# Side-chain substitutions in a minibinder against a surface-adhesin protein E-like domain

The binder covers a surface where strands, loops and a short helical stretch near the target's C-terminus come together, mixing nonpolar side chains with polar and charged ones. The target is a surface-adhesin protein E-like domain-containing protein from a Betaproteobacteria bacterium, and the binder is a helical protein of 73 residues. All structures and binding changes described here are computational predictions, not measurements.

Target sequence: MKRLHRCLPVAMCVGLASSVALADWLRIDHAAAQNTEHHLNMATVKQTGPMSIYRQVQVLTQGAAVKKPSVASVVSLYEYDCMSAKWRMLESAGFSLPWGEGDKVVLSARSTSPPDWQTLPDTALGQPAVDLLCPSGKDD

Starting binder sequence: SDDDEFLRLSKKFIRKRGLSEEEGRRFLQAIYEIKQKFRAQGRLKEFFELLEALVKASDPGEVYEKMKRLAEE

Predicted complex (target, then binder):
């Protein structure tokens, strides 16, 4: 029942949000992944910062890396500096169900002062994400 | 987008010329200011043609000075 022409009235309204969210998530893999999923929502990518050199993106994390009780998935807003290859988390929320569904709990609230830039992690959210989000200066 | 193309060509120039991080940031700031002047005049296509020429030039100083002059016209 994930095809749009077969949506049930109530389930389609809730399921549309859930199904559209699943269709928007792009899984990023990394060799060091251990039962953890990271997904980028490419539809949320936003060019920000001085000279438009930053990329903001929503990231879904679920699986073994989510260790908080009653939280099945985490949605975070990250910002990447495409010139220095650094990143920072602007905000984060936990959800009681996979795919950013269910009850929400704020894990890290957005502040008026942006966080410090951090070196990229050795996960799918590091260089693999930069490769998807940031223009390369290399030909071919 | 034009912001993606701008960043792509600028990084190509920085890499080709072996600019340091600080030199690259200064270049990016200077060339972005020129881009915005061309944008304000509806001349972004001309800007990108010039930026591409800057990347390809054997003597980029001449192209850069031309870009600065044209931005003020």
């Amino acid at each position: 029942m994930k095809r749009l022409h077969r949506c049930l009235p109530v389930a389609m309204c809730v399921g549309l949000a859930s199904s559209v969210a699943l269709a928007d998530w792009l899984r990023i893999d990394h060799a060091a992944a251990q039962n953890t999923e990271h997904h980028l929502n490419m539809a949320t990518v936003k060019q920000t910062g001085p000279m438009s050199i930053y990329r903001q993106v929503q990231v879904l994390t679920q699986g073994a890396a989510v260790k908080k009780p009653s939280v099945a998935s985490v949605v975070s807003l990250y910002e990447y500096d495409c010139m220095s290859a650094k990143w920072r988390m602007l905000e984060s929320a936990g959800f009681s169900l996979p795919w950013g569904e269910g009850d929400k709990v704020v894990l890290s609230a957005r502040s008026t002062s942006p966080p410090d830039w951090q070196t990229l992690p050795d996960t799918a959210l590091g260089q693999p994400a930069v490769d998807l989000l940031c223009p390369s200066g290399k030909d071919d | 987008s034009d912001d993606d193309e701008f960043l792509r060509l600028s990084k190509k120039f920085i890499r080709k010329r072996g600019l340091s991080e600080e030199e690259g940031r200064r270049f990016l700031q200077a060339i972005y200011e020129i881009k915005q002047k061309f944008r304000a005049q509806g001349r972004l296509k001309e800007f990108f043609e010039l930026l591409e020429a800057l990347v390809k030039a054997s003597d980029p100083g001449e192209v850069y000075e031309k870009m600065k002059r044209l931005a003020e016209e």

At the outset, the binder's N-terminus and first helix run from target Gln47 and Arg55, past Ile53 and Met83, to the segment around Pro135. Its second helix lies against target Met51 and Met83. Each trial modifies the best design so far and is compared with it.

## Trial 1: Y32W

Y32W is predicted to improve binding. Binder Tyr32, in the second helix, rests against target Met51, and tryptophan keeps that contact while also reaching target Ser52. The larger ring probably covers more of this target loop. The substitution is carried forward.

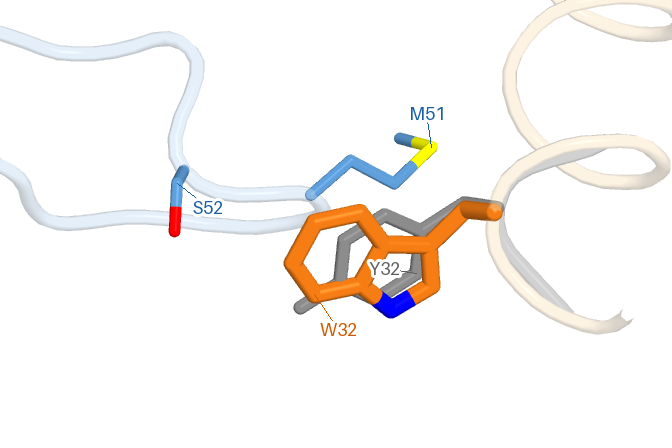
Y32W beside target Met51 and Ser52, with the old side chain in gray, the new one in orange and target residues in blue. In every panel, a dashed line is a polar contact in that particular model; the description keeps to bonds found in a majority of the models.

## Trial 2: S1G, D4S and Q29F

With S1G, D4S and Q29F, the modelled interaction gets much weaker. Binder Ser1 normally hydrogen-bonds to target Gln47, Asp4 pairs with target Arg55 and lies against Pro135, and Gln29 touches target Met51. The variant cannot be placed reliably on the target. Shortening the N-terminal polar side chains may contribute, but the bulky phenylalanine could also be responsible.

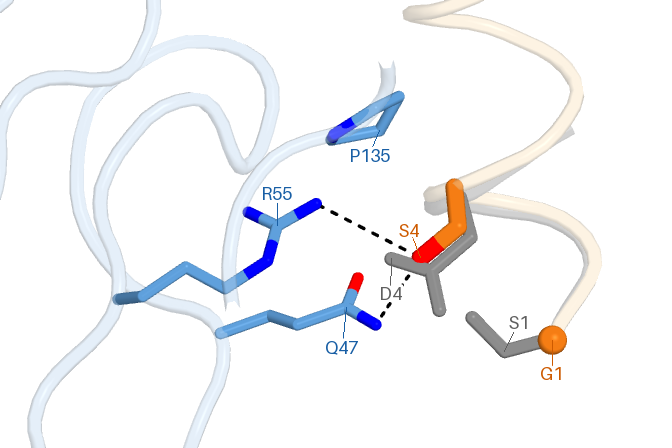
D4S and S1G with target Gln47, Arg55 and Pro135.

## Trial 3: D4A, K11F and W32N

The combination of D4A, K11F and W32N is strongly disfavored by the calculation, and no dependable pose emerges. Alanine cannot form the salt bridge to target Arg55, and phenylalanine cannot make the hydrogen bonds from binder Lys11 to the backbone of target Cys82 and Pro135. Asparagine offers target Met51 much less surface than tryptophan. Any of these losses could matter.

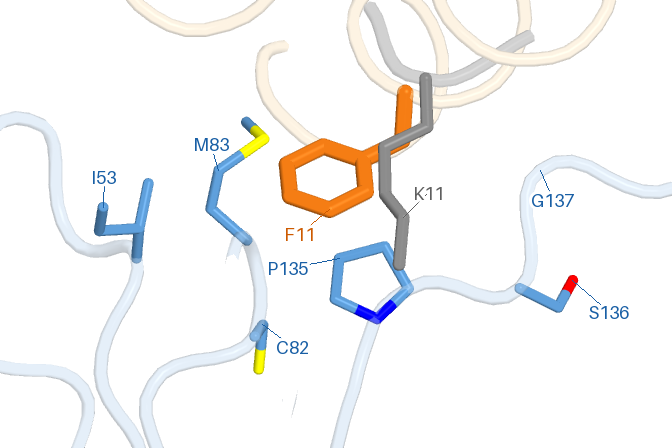
K11F among target Ile53, Cys82, Met83, Pro135, Ser136 and Gly137.

## Trial 4: S1T, D4N and K12R

S1T, D4N and K12R leave predicted binding about the same and are not retained. Binder Thr1 preserves the hydrogen bond to target Gln47, while Asn4 replaces the salt bridge with hydrogen bonds to target Gln47 and Arg55. Binder Arg12 trades lysine's backbone hydrogen bond to target Asp139 for a salt bridge and touches Gly137. A neutral polar group at position 4 thus seems acceptable, at least alongside these changes.

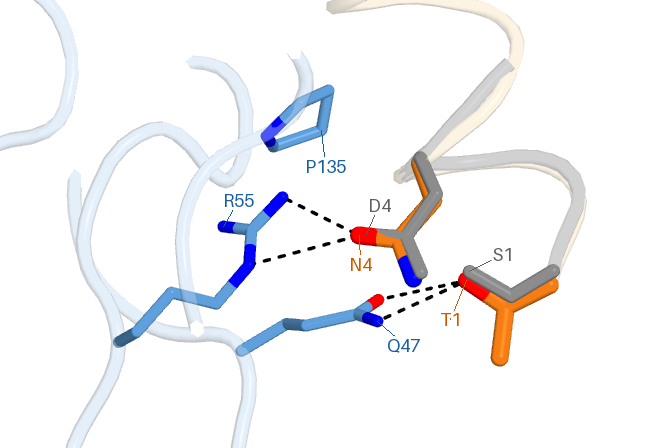
D4N and S1T with target Gln47, Arg55 and Pro135.

## Trial 5: Q29M

Q29M has essentially no predicted effect. Like glutamine, methionine at this second-helix position leans on target Met51, while neighboring binder Leu28 loses its contact with that residue. The more hydrophobic side chain may only redistribute the packing. Gln29 stays.

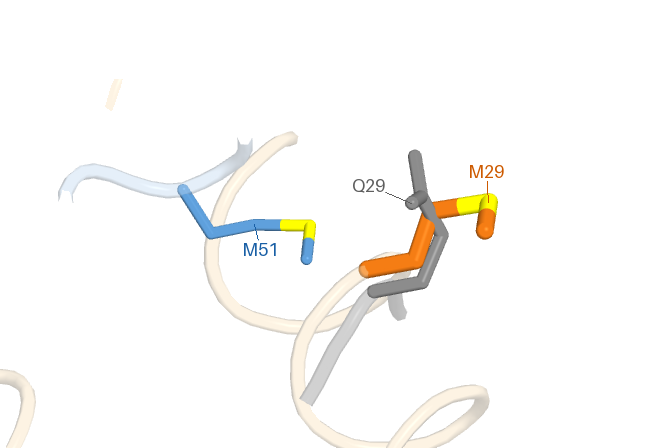
Q29M next to target Met51.

## Trial 6: R8I

For R8I, the predicted effect is strongly negative. Binder Arg8, in the first helix, only grazes target Pro135, Ser136 and Gly137, yet the isoleucine variant has no reliable placement. Such light contacts do not explain the loss. The missing positive charge, or a β-branched residue less suited to a helix, might.

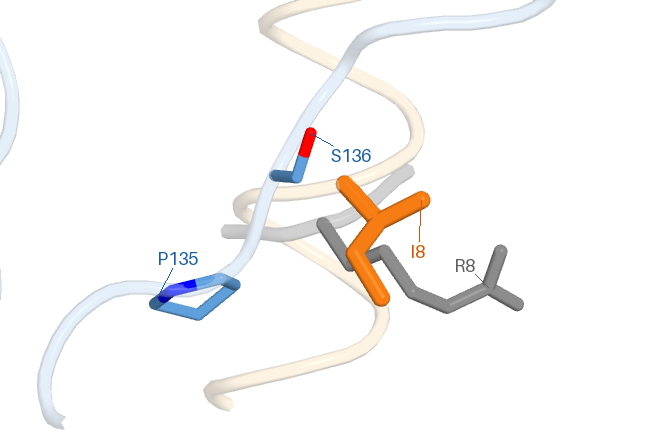
R8I near target Pro135 and Ser136.

## Trial 7: K11L, I14V and R15E

Together, K11L, I14V and R15E are predicted to impair binding. Binder Leu11 still meets target Met83 but gives up lysine's backbone hydrogen bonds, and Val14, like isoleucine, only brushes Met83. Binder Glu15 removes the like-charge pairing with target Lys138 without forming a salt bridge. Elsewhere, binder Arg25 gains contact with target Met83 and Leu28 leaves target Met51. Relieving the apparent repulsion is not enough in this combination.

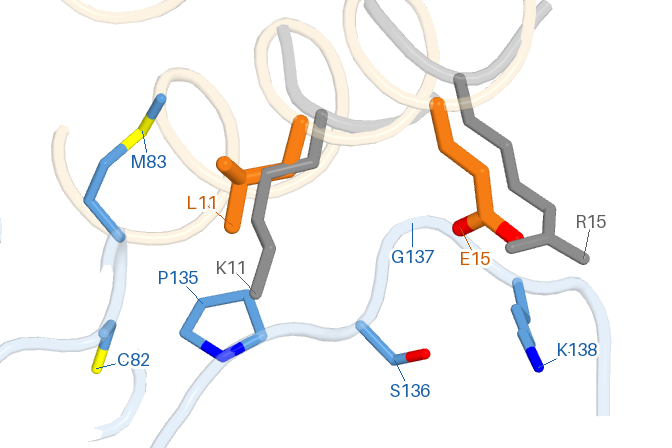
K11L and R15E with target Cys82, Met83 and the Pro135–Lys138 segment.

## Trial 8: R8V

R8V makes the modelled interaction much weaker. Arginine's slight contact with the target segment around Pro135 gives way to an uncertain pose. Valine, like isoleucine, is uncharged and β-branched, so the same tentative explanations apply.

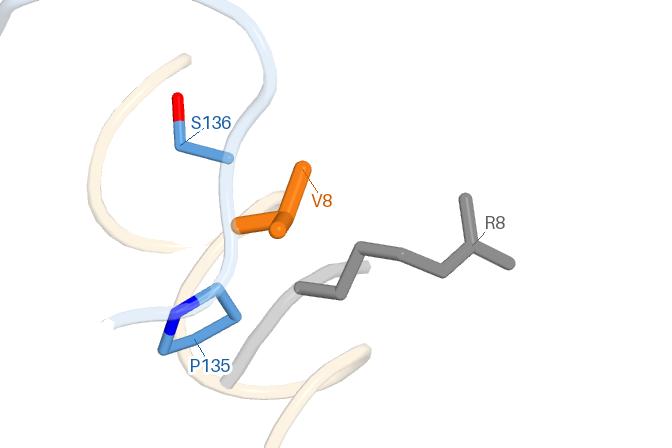
R8V near target Pro135 and Ser136.

## Trial 9: R8L

R8L is disfavored by the calculation, though less severely than the other replacements at this position. Leucine suits helices well, yet the binder again lacks a convincing placement. Branching therefore seems only part of the explanation, and arginine's charge or reach near target Pro135 probably matters too.

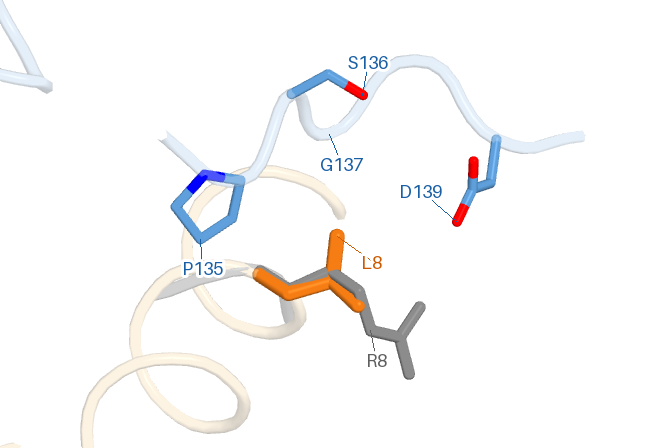
R8L with target Pro135, Ser136, Gly137 and Asp139.

## Trial 10: D3N, K11L and L28I

The predicted effect of D3N, K11L and L28I is positive, and all are carried forward. Binder Asn3 shifts its hydrogen bond from target Ser52 to Gln47. Leu11 keeps only the packing against target Met83, and Ile28 keeps target Met51 but releases Met83. Along the first helix, binder Leu7 now touches target Cys82, Arg8 settles against target Pro135, and Lys12 forms a salt bridge with target Asp139.

The gain may come from this reseating of the helix, although no single substitution can be credited. Because K11L also appears in trial 7, the loss of lysine's hydrogen bonds is evidently tolerable in some settings.

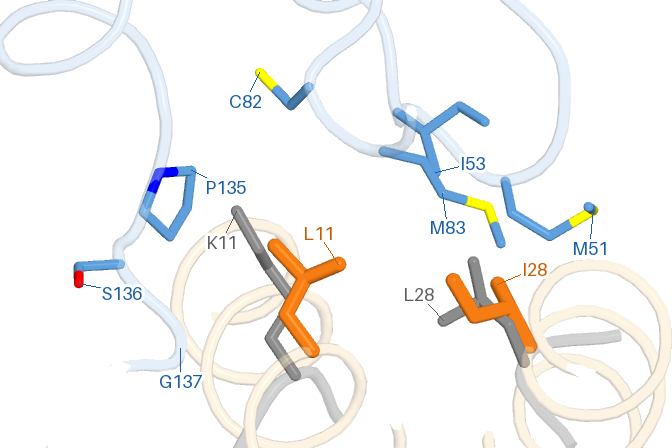
K11L and L28I with target Met51, Ile53, Cys82, Met83 and Pro135–Gly137.

## Trial 11: S1H, L7Q and K12Y

S1H, L7Q and K12Y are predicted to impair binding severely, leaving the pose unresolved. Binder Leu7 sits against target Ile53, Cys82 and Pro135, a nonpolar setting that probably suits glutamine's amide poorly. Tyrosine at position 12 also cannot keep the salt bridge to target Asp139, and histidine replaces the serine bonded to target Gln47. Their contributions cannot be separated.

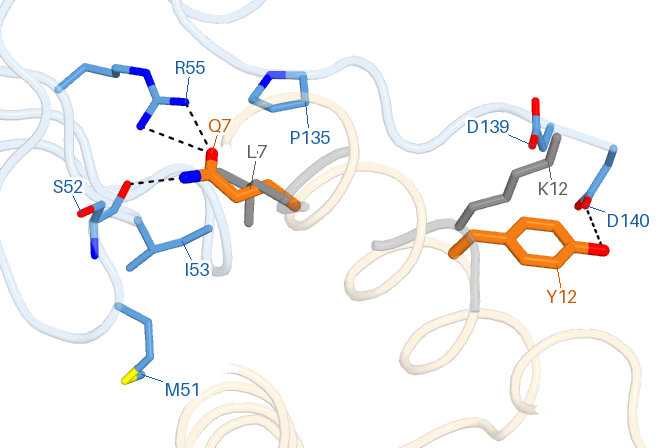
L7Q and K12Y with target Met51, Ser52, Ile53, Arg55, Pro135, Asp139 and Asp140.

## Trial 12: E5L, Q29E and W32Y

With E5L, Q29E and W32Y, the modelled interaction gets weaker. Binder position 5 has no lasting target contact in either form, and positions 29 and 32 both remain on target Met51. Binder Ser1 and Asn3 lose their hydrogen bonds to target Gln47, with Asn3 bonding instead to target Arg55 and the Met51 backbone. A charge beside the methionine, the smaller ring or this rearrangement could each play a part.

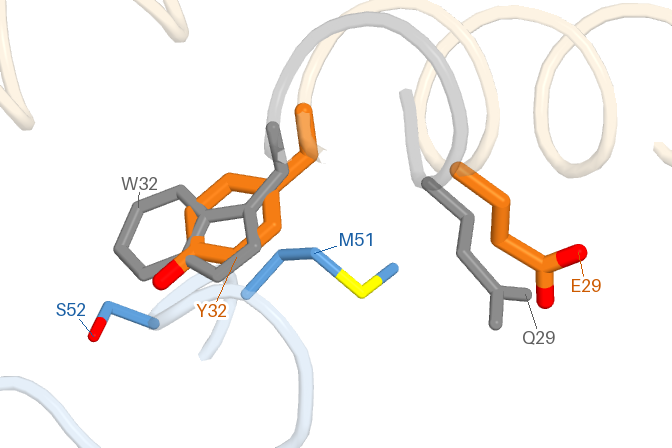
W32Y and Q29E beside target Met51 and Ser52.

## Trial 13: N3D, F6W and L11V

N3D, F6W and L11V are strongly favored by the calculation and are all carried forward. Binder Phe6 makes no consistent target contact, whereas Trp6 reaches target Met51 and Ile53. The restored Asp3 drops away from target Gln47 and Ser52, and the smaller Val11 only skims target Cys82, Met83 and Ser136.

Binder Arg8 gains a salt bridge with target Asp139, and Ile14 closes onto target Met83. Contacts from binder Ser1 to target Gln47, Leu7 to Cys82 and Lys12 to Gly137 disappear. The new tryptophan packing is a plausible source of the gain, though the smaller residue at position 11 may also let the helix settle differently.

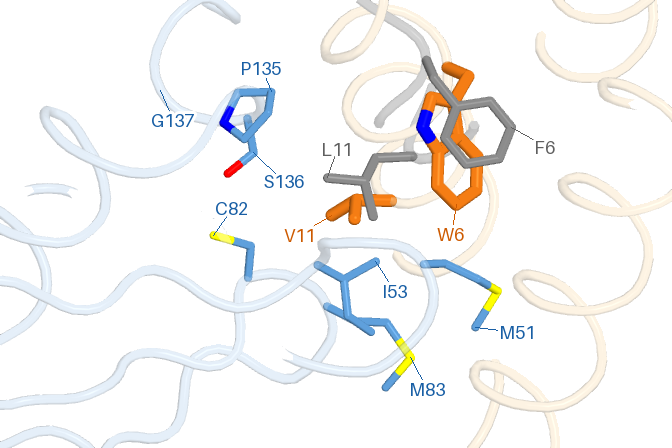
L11V and F6W with target Met51, Ile53, Cys82, Met83 and Pro135–Gly137.

## Trial 14: E72A

E72A leaves the modelled interaction essentially unchanged and is not kept. This position lies in the binder's fourth helix, where neither glutamate nor alanine engages the target.

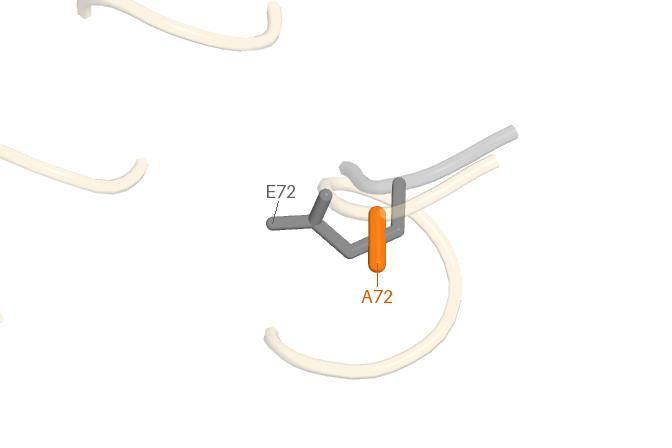
E72A, with no target residue close enough to be drawn.

## Trial 15: Q29M, A30S and W32Y

The predicted effect of Q29M, A30S and W32Y is neutral, so none is adopted. Binder positions 29 and 32 stay against target Met51, and position 30 remains out of contact. Tryptophan's earlier advantage at position 32 may depend on context, perhaps mattering less now that binder Trp6 also covers Met51, or the other substitutions may compensate.

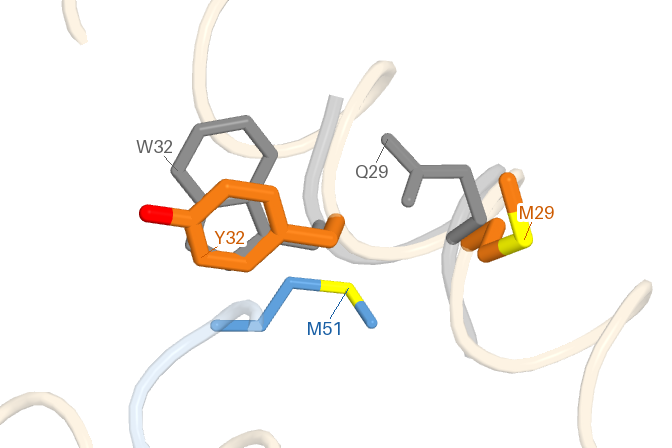
Q29M and W32Y beside target Met51.

## Trial 16: Q29I

Q29I is neither favored nor disfavored by the calculation. Isoleucine touches target Met51, as glutamine and methionine do, which suggests that extra hydrophobicity here adds little. Binder Gln29 remains.

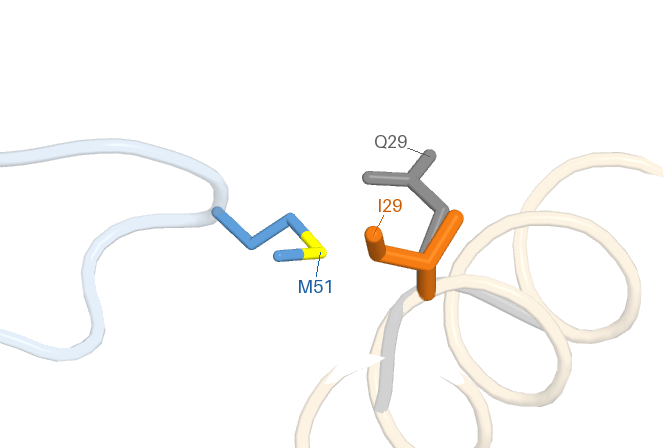
Q29I next to target Met51.

## Trial 17: D4G, R8W and E21R

For D4G, R8W and E21R, the predicted effect is strongly negative, and the binder's position becomes uncertain. The substitutions remove the binder's side of the salt bridges from Asp4 to target Arg55, Arg8 to target Asp139 and Glu21 to target Lys86. Glycine may also loosen the first helix, and Arg21 could repel the lysine. No one change is isolated as the cause.

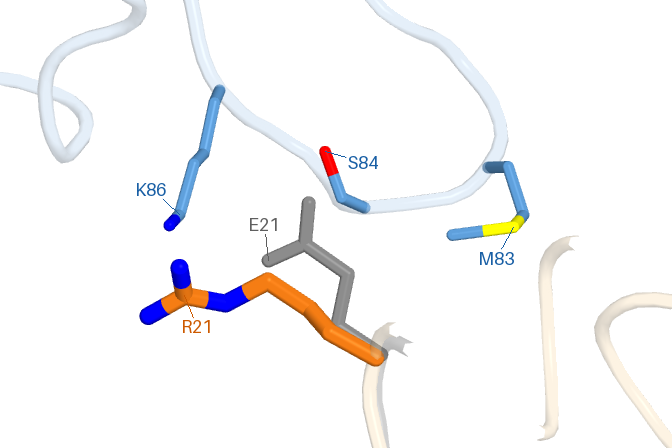
E21R, laid onto the earlier design's pose, with target Met83, Ser84 and Lys86.

## Trial 18: E21D

E21D produces no appreciable change in predicted binding. The shorter acid in the binder's second helix keeps the salt bridge to target Lys86, but no longer touches target Ser84 or crowds the like charge of Asp81. These differences may offset each other, and Glu21 is retained.

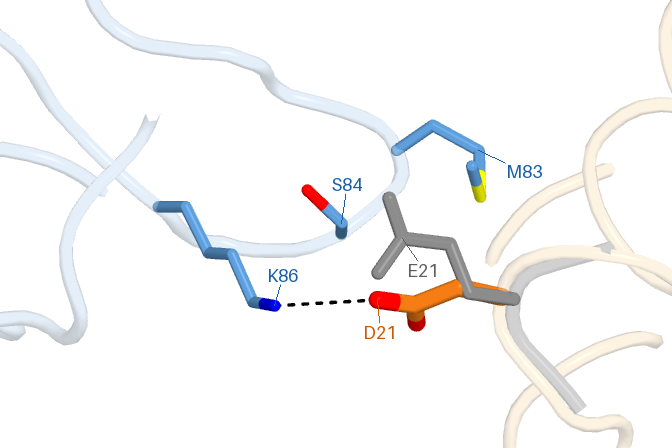
E21D with target Met83, Ser84 and Lys86.

## The final design

The best design overall comes from trial 13 and is predicted to bind far better than the starting design, with a confidently modelled interface. Its net substitutions are F6W, K11V, L28I and Y32W.

Final binder sequence: SDDDEWLRLSVKFIRKRGLSEEEGRRFIQAIWEIKQKFRAQGRLKEFFELLEALVKASDPGEVYEKMKRLAEE

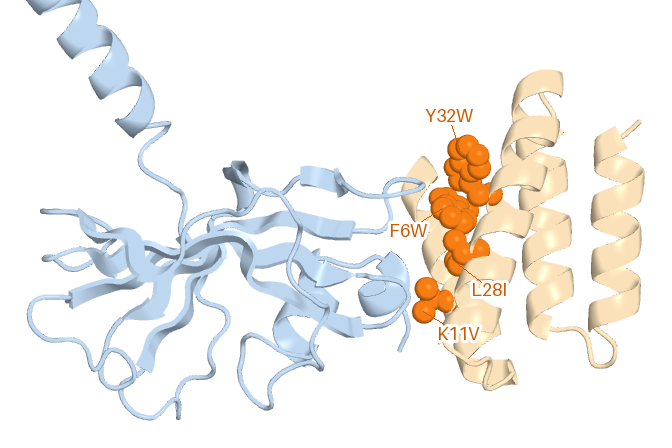
The final complex, with the target in pale blue, the binder in pale orange and side chains that differ from the start as orange spheres.

## What this target wants from a binder

The predictions favor broad nonpolar coverage of target Met51, Ile53, Met83 and Pro135. Binder Trp6 spans Met51 and Ile53, Leu7 joins Ile53 to Pro135, Ile14 meets Met83, and Ile28 lies against both methionines. An aromatic ring at position 32 adds cover for Met51, with tryptophan preferred over tyrosine when tested alone. Position 29 accepts glutamine, methionine or isoleucine, and a small nonpolar residue suffices at position 11.

Around this patch, the favored design supplies complementary charges. Binder Asp4 pairs with target Arg55, Arg8 with target Asp139, Glu21 with target Lys86 and Arg25 with target Asp81. Asparagine appears tolerable at position 4, as does aspartate at position 21.

The clearest change to avoid is an aliphatic replacement for binder Arg8, which is disfavored even when the arginine's contacts look slight. The predictions also argue against very small residues at position 4, polar residues at positions 7 and 32, and a positive charge at position 21, although that evidence comes only from combined substitutions.